The target is a DUF4440 domain-containing protein from Verrucomicrobiota, or possibly one domain of it.

Target sequence: MFNSPQVVLAAWLDGVNAGEADRLLELYAEGSVLVPTFSEKILNDRVGIEAYFLGLSKRGVSRVTLKEGTLNVLELANGVFALAGLYDWKFQDGELVKARFTFTVNVHKASPITHHHSSVLPRSDS

Starting antibody Fv, with heavy (H:) and light (L:) chains each numbered sequentially: VH: EVQLVESGGGLVQPGGSLRLSCAASGFTLSLDRMHWVRQAPGKGLEWVASIFAVLGRIYYADSVKGRFTISADTSKNTAYLQMNSLRAEDTAVYYCARIGWITNLGMDYWGQGTLVTVSS VL: DIQMTQSPSSLSASVGDRVTITCRASQSIGWWLAWYQQKPGKAPKLLIYSGDELQSGVPSRFSGSRSGTDFTLTISSLQPEDFATYYCQQDYRYPYTFGQGTKVEIK

Every structure and every effect described here is the result of computational prediction, not of measurement.

## Round 1: H:Ile102

The first replacement is H:isoleucine 102 to glutamine, in CDR-H3, where the isoleucine packs against Leu66 on a strand of the target (target residues carry no prefix). The variant is expected to be a stronger binder than the starting design and becomes the current lead.

H:Gln102 keeps the packing and adds a hydrogen bond between its backbone and that of Leu66, while H:Phe52 comes into contact with Asp14. Since the new bond involves only main-chain atoms, the benefit may be indirect: a side chain without isoleucine's β-branch could let the loop settle against the strand.

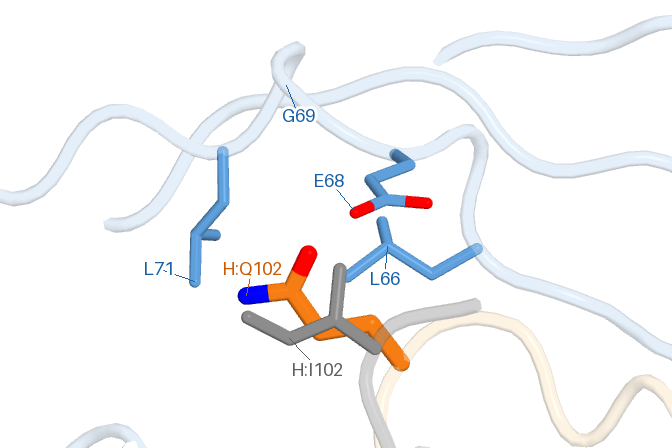
H:isoleucine 102 to glutamine beside Leu66, Glu68 and Leu71, with the old side chain in gray, the new one in orange and target residues in blue. Only one of the repeated predictions is pictured each time, with dashes for its possible hydrogen bonds; only those that persist from model to model count as bonds in the text.

## Round 2: H:Gly100

In the same loop, H:glycine 100, which has no stable contact with the target, is changed to arginine. This replacement is expected to enhance affinity and is carried forward.

H:Arg100 lies against Glu68, in a target loop, and forms a salt bridge with it. H:Thr103 gives up its own contact with Glu68, and H:Trp101 gains one with Leu66. The likely advantage is that a long, positive side chain supplies a charged partner for the glutamate.

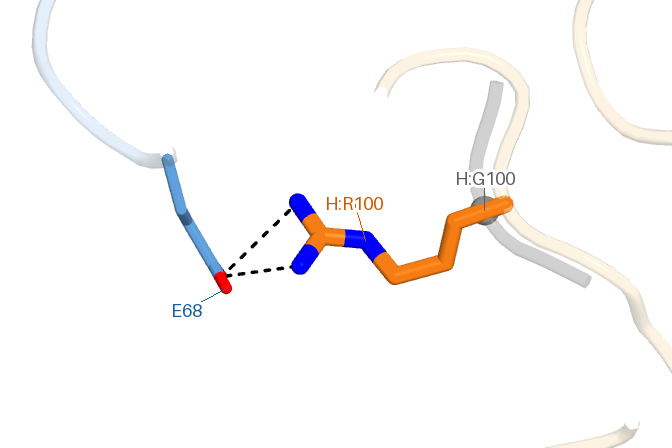
H:glycine 100 to arginine, shown with Glu68.

## Round 3: H:Leu105

The next replacement, H:leucine 105 to glycine, removes a CDR-H3 side chain that rests on Arg63 and Thr65. The design ranks higher and takes over as the current lead.

H:Gly105 only grazes Arg63, and H:Trp101 loses contact with Gln6, but H:Thr103 gains a backbone hydrogen bond to Arg63. Removing the leucine may relieve crowding, or allow a loop conformation that suits the target strand better.

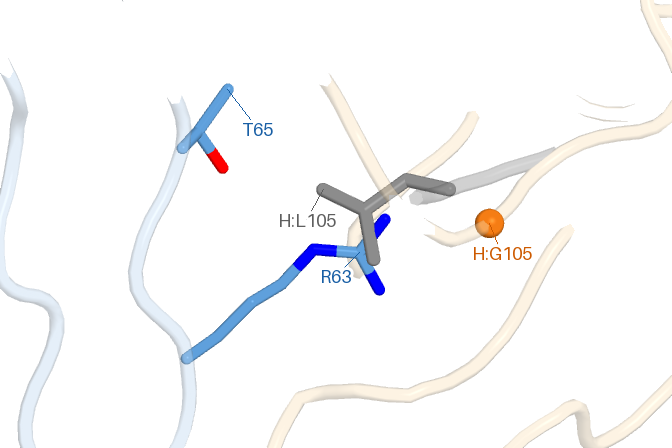
H:leucine 105 to glycine, shown with Arg63 and Thr65.

## Round 4: H:Asn104

H:Asn104 of CDR-H3 now hydrogen-bonds to Asn17 on a target helix. Changing H:asparagine 104 to glutamine is expected to leave affinity about the same, and the current lead stands.

The longer amide keeps the bond to Asn17 and also reaches Leu13. Either length appears able to serve the polar partner, and the added packing brings no evident benefit.

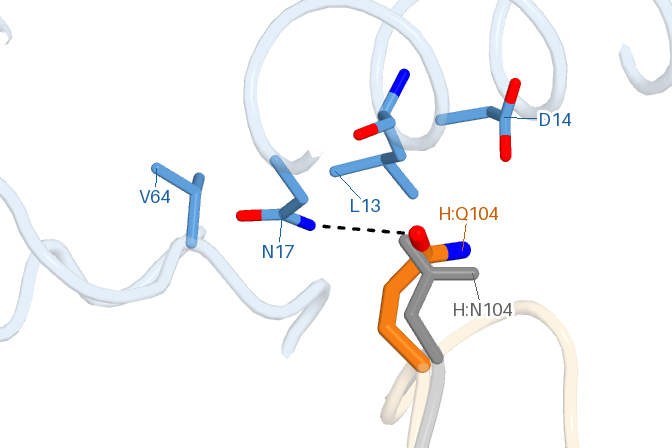
H:asparagine 104 to glutamine among Leu13, Asp14, Asn17 and Val64.

## Round 5: L:Ser50

In CDR-L2, the replacement is L:serine 50 to glutamate. The serine packs against Arg63 and hydrogen-bonds to it, and also makes a backbone hydrogen bond to Lys90. The variant is expected to be a much weaker binder and is set aside.

The contacts alone do not explain this, since L:Glu50 keeps the packing and the Lys90 bond while adding a salt bridge to Arg63 and a hydrogen bond to Thr65. One possibility is that a larger, charged group is costly to accommodate where L:Asp52, L:Glu53 and L:Asp91 already provide acidic partners for the two basic residues.

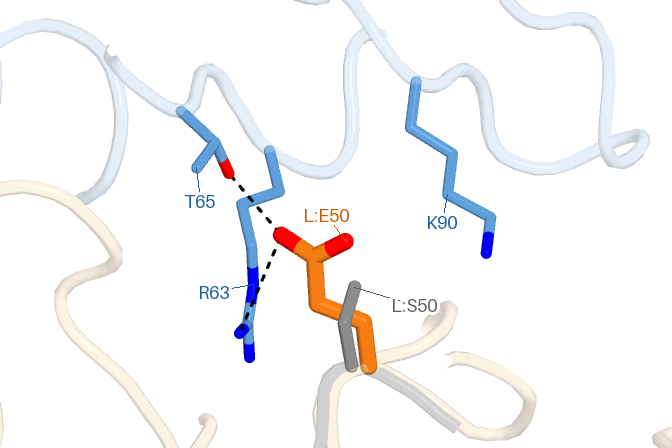
L:serine 50 to glutamate, shown with Arg63, Thr65 and Lys90.

## Round 6: L:Trp32

L:Trp32, in CDR-L1, lies against Asn17 and Arg63 and hydrogen-bonds to the backbone of Ser62. The replacement of L:tryptophan 32 to glutamine is expected to reduce affinity, so the tryptophan stays.

L:Gln32 retains only the Arg63 contact, although H:Asn104 now packs against Asn17. The indole probably suits this site because it combines a broad surface, spanning helix and strand, with a rigidly placed hydrogen-bond donor.

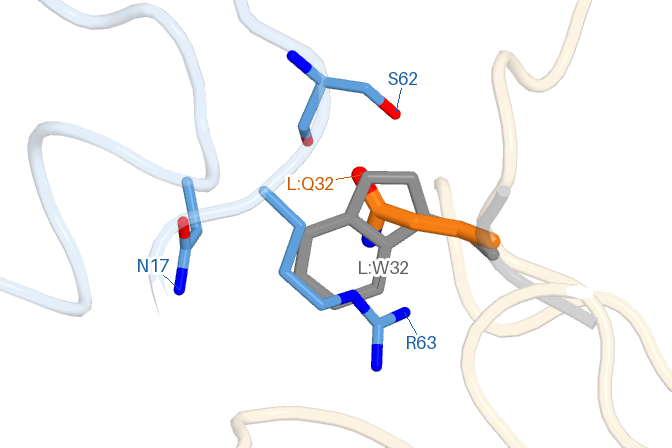
L:tryptophan 32 to glutamine beside Asn17, Ser62 and Arg63.

## Round 7: H:Phe52

This round changes H:phenylalanine 52 to asparagine in CDR-H2, where the ring touches Asp14. The result ranks lower than the current lead and is not kept.

H:Asn52 makes no lasting contact with the target. The shorter side chain presumably leaves space unfilled beside the helix, and it may also give less support to the neighbouring antibody loops.

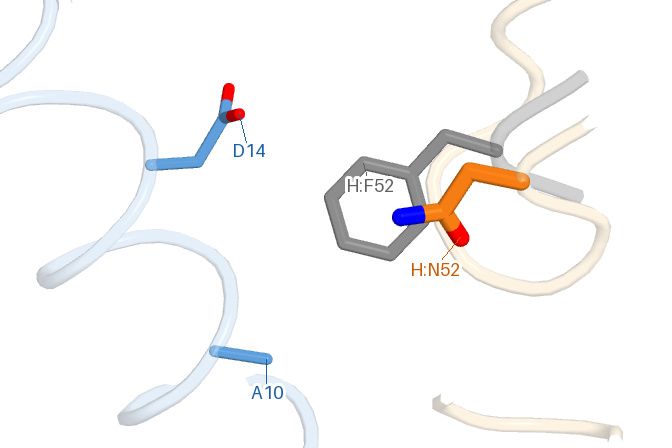
H:phenylalanine 52 to asparagine, shown with Ala10 and Asp14.

## Round 8: H:Leu55

Further along CDR-H2, H:leucine 55, which packs against Ala11 and Asp14, is changed to valine. The two designs rank about equally, and the leucine is retained.

H:Val55 holds on to Ala11 but not Asp14. Meanwhile H:Val54 gains contacts with Ala10 and Ala11, and H:Arg57 forms a salt bridge with Glu20. These gains may offset the loss, suggesting that the loop can adjust to either aliphatic side chain.

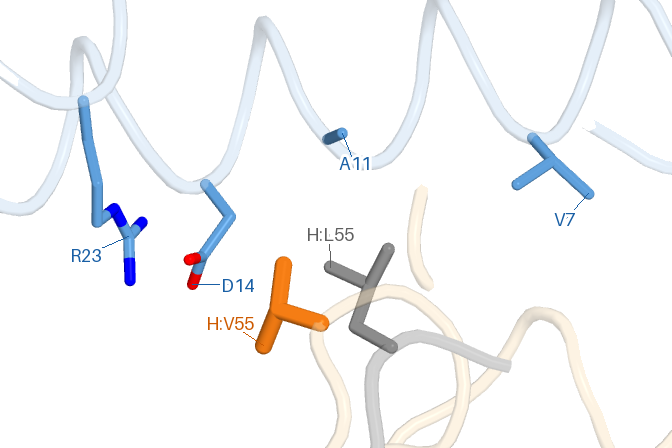
H:leucine 55 to valine near Val7, Ala11, Asp14 and Arg23.

## Round 9: H:Gly105

The replacement H:glycine 105 to proline alters a residue that only brushes Arg63. A weaker binder is expected, and the glycine remains.

H:Pro105 packs against Arg63 and L:Trp32 gains contact with Ser62, but L:Ser50 no longer packs against the arginine. Both leucine and proline touch Arg63 more than glycine does, and both rank below it, which suggests that room or backbone freedom matters more here than contact.

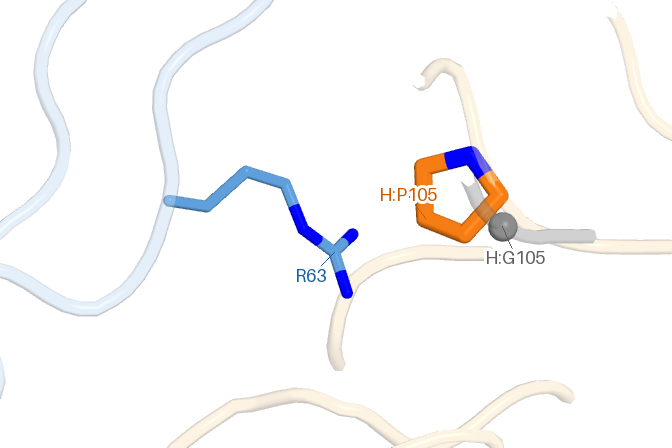
H:glycine 105 to proline, shown with Arg63.

## Round 10: H:Leu31 and H:Met34

Two CDR-H1 replacements are made together: H:leucine 31 to phenylalanine and H:methionine 34 to isoleucine. The leucine touches Val7, whereas the methionine has no stable target contact. The pair is expected to enhance affinity, and both enter the current lead.

H:Phe31 spreads across Gln6, Val7 and Ala10, while H:Ile34 stays clear of the target. H:Phe52 loses its contact with Asp14, so that contact appears dispensable in this setting. Broader coverage of the helix is a plausible cause of the gain, but the isoleucine could contribute by shaping the loop, and the two effects cannot be separated.

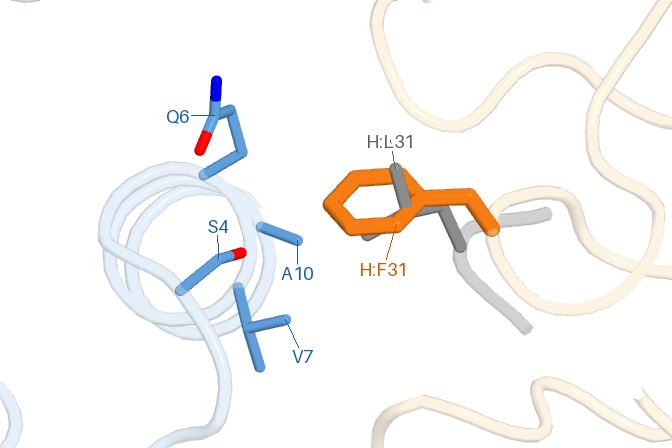
H:leucine 31 to phenylalanine, shown with Ser4, Gln6, Val7 and Ala10.

## Round 11: H:Arg100 and H:Gln102

This round combines H:arginine 100 to aspartate with H:glutamine 102 to glutamate. The arginine forms the salt bridge with Glu68, and the glutamine packs against Leu66 and shares a backbone hydrogen bond with it. The variant ranks far lower, and neither replacement is adopted.

H:Glu102 preserves both interactions with Leu66, but the salt bridge is gone and both new carboxylates sit close to Glu68. H:Trp101 regains Gln6, and H:Phe31 loses Ala10. Exchanging attraction for repulsion is the likely cause, though the share due to each replacement is unknown.

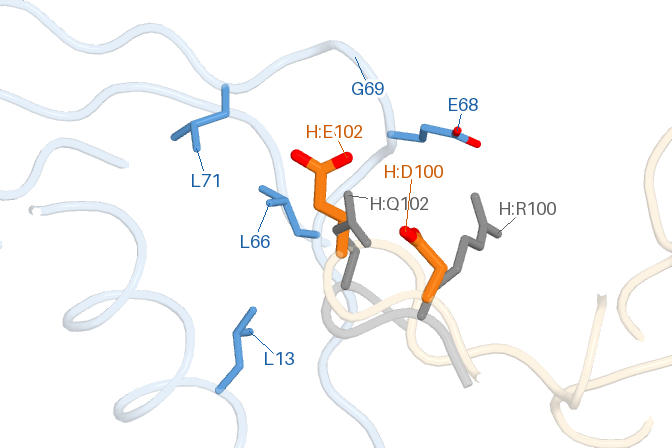
H:arginine 100 to aspartate and H:glutamine 102 to glutamate, with Leu13, Leu66, Glu68 and Leu71.

## Round 12: L:Asp91

In CDR-L3, L:Asp91 forms a salt bridge with Arg63. Changing L:aspartate 91 to tyrosine is expected to reduce affinity sharply, and the current lead is unchanged.

L:Tyr91 packs against Arg63 and hydrogen-bonds to it, but offers no negative charge. An arginine enclosed by so many antibody residues probably needs a counter-charge, and the bulky ring may also crowd it.

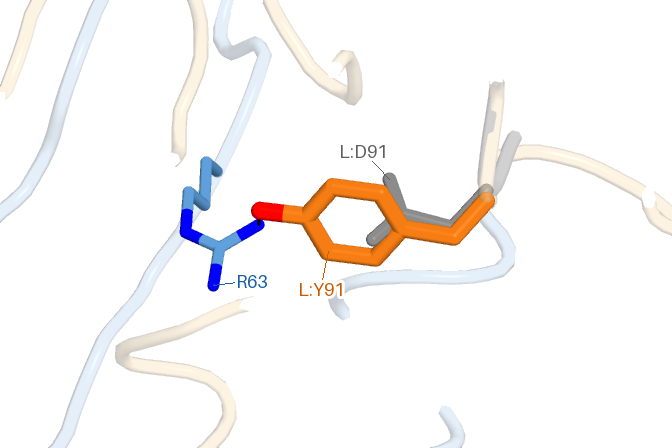
L:aspartate 91 to tyrosine, shown with Arg63.

## Round 13: H:Arg100

The partner of Glu68 is now changed alone, H:arginine 100 to histidine. This design is expected to be a weaker binder and is dropped.

H:His100 has no stable target contact. Elsewhere, H:Phe31 loses Ala10, H:Arg57 loses its packing against Arg23, and L:Arg66 loses a hydrogen bond to Gln92. Histidine is shorter than arginine and mostly uncharged at neutral pH, so it probably cannot stand in for the salt bridge.

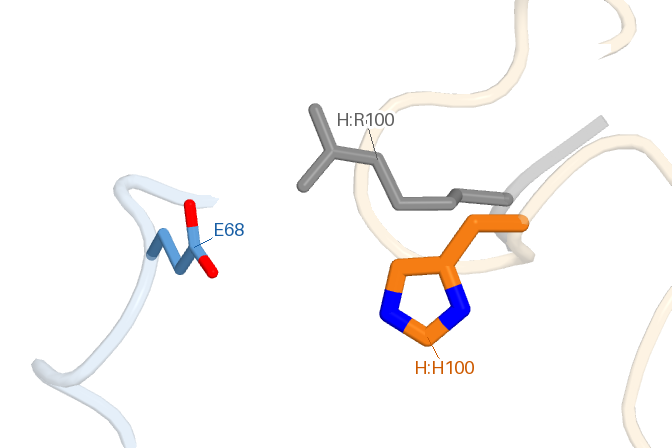
H:arginine 100 to histidine, shown with Glu68.

## Round 14: H:Gly105 and L:Asp91

Here H:glycine 105 to aspartate is paired with L:aspartate 91 to asparagine. The glycine makes marginal contact with Arg63, and the aspartate forms a salt bridge with it. The combination ranks lower and is not carried forward.

The salt bridge moves to H:Asp105, while L:Asn91 has no stable target contact. L:Ser50 gains a hydrogen bond to Lys90, and H:Val54 loses Val7. A counter-charge for Arg63 thus seems insufficient in itself: it may be less well placed on the heavy chain, or the loss of glycine may carry its own cost.

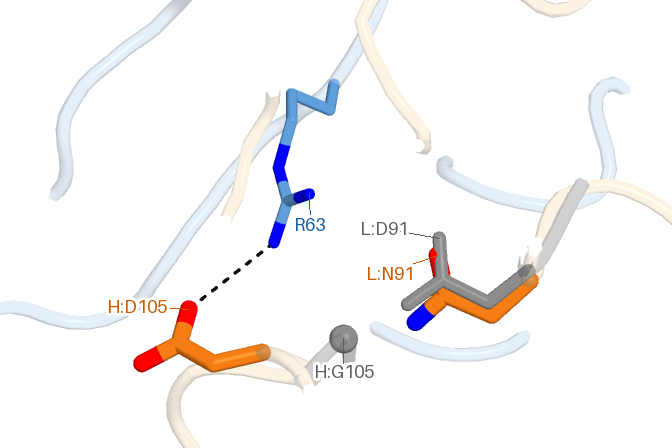
H:glycine 105 to aspartate and L:aspartate 91 to asparagine around Arg63.

## Round 15: H:Arg100

The replacement H:arginine 100 to tyrosine again alters the residue that pairs with Glu68. It is expected to reduce affinity, so the arginine is kept.

H:Tyr100 packs against Glu68 without a salt bridge. H:Phe31 loses Ala10, and the bridge between L:Asp91 and Arg63 also disappears. Given that glycine, histidine and tyrosine all rank below arginine, the position appears to reward positive charge together with reach.

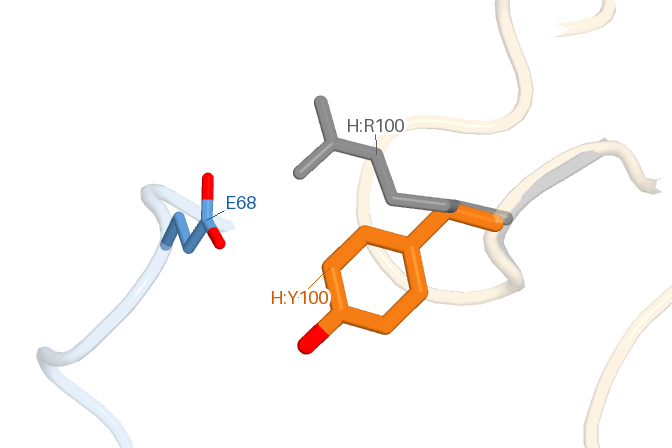
H:arginine 100 to tyrosine, shown with Glu68.

## The final design and what the target favors

The best design overall is the one from round 10, which is expected to be a much stronger binder than the starting antibody and has a confidently predicted interface. It carries H:Phe31, H:Ile34, H:Arg100, H:Gln102 and H:Gly105, with the light chain unchanged.

Final sequence: VH: EVQLVESGGGLVQPGGSLRLSCAASGFTLSFDRIHWVRQAPGKGLEWVASIFAVLGRIYYADSVKGRFTISADTSKNTAYLQMNSLRAEDTAVYYCARIRWQTNGGMDYWGQGTLVTVSS VL: DIQMTQSPSSLSASVGDRVTITCRASQSIGWWLAWYQQKPGKAPKLLIYSGDELQSGVPSRFSGSRSGTDFTLTISSLQPEDFATYYCQQDYRYPYTFGQGTKVEIK

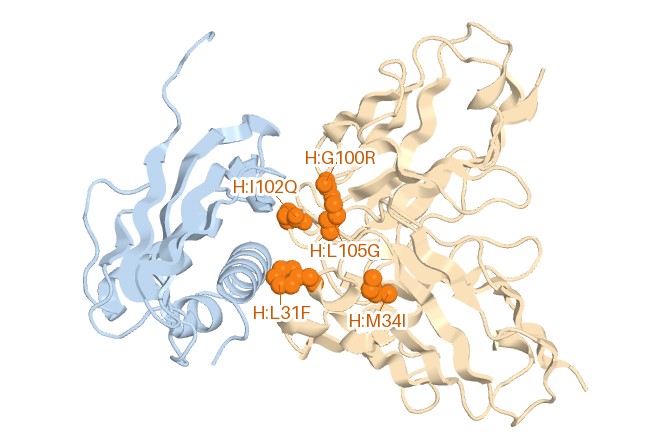
The final complex, with the target in pale blue, the antibody in pale orange and the side chains that differ from the start as orange spheres.

The predictions favor a binder that covers the target's helix with nonpolar side chains. H:Phe31, introduced together with H:Ile34, and H:Trp101 provide broad aromatic surfaces, while H:Val54 and either leucine or valine at H:55 add aliphatic packing. Phenylalanine is preferred to asparagine at H:52. On the strand, the favored residues are H:Gln102, with its backbone bond to Leu66, and a glycine at H:105, while H:104 accepts either amide. L:Trp32 links the helix to Ser62 and Arg63.

They also favor well-placed opposite charges: arginine at H:100 for Glu68 and aspartate at L:91 for Arg63. The salt bridges of H:Arg33 and H:Arg57 with Asp14, those of L:Asp52 and L:Glu53 with Lys90, and the contacts of L:Trp31 and L:Arg66 around Gln92 are present in both the starting and final models, although these residues are never varied.

The changes to avoid, according to the predictions, are acidic residues near Glu68, neutral substitutes at H:100 or L:91, a glutamine in place of L:Trp32, and larger side chains at L:50 or H:105, even when they add contacts with Arg63.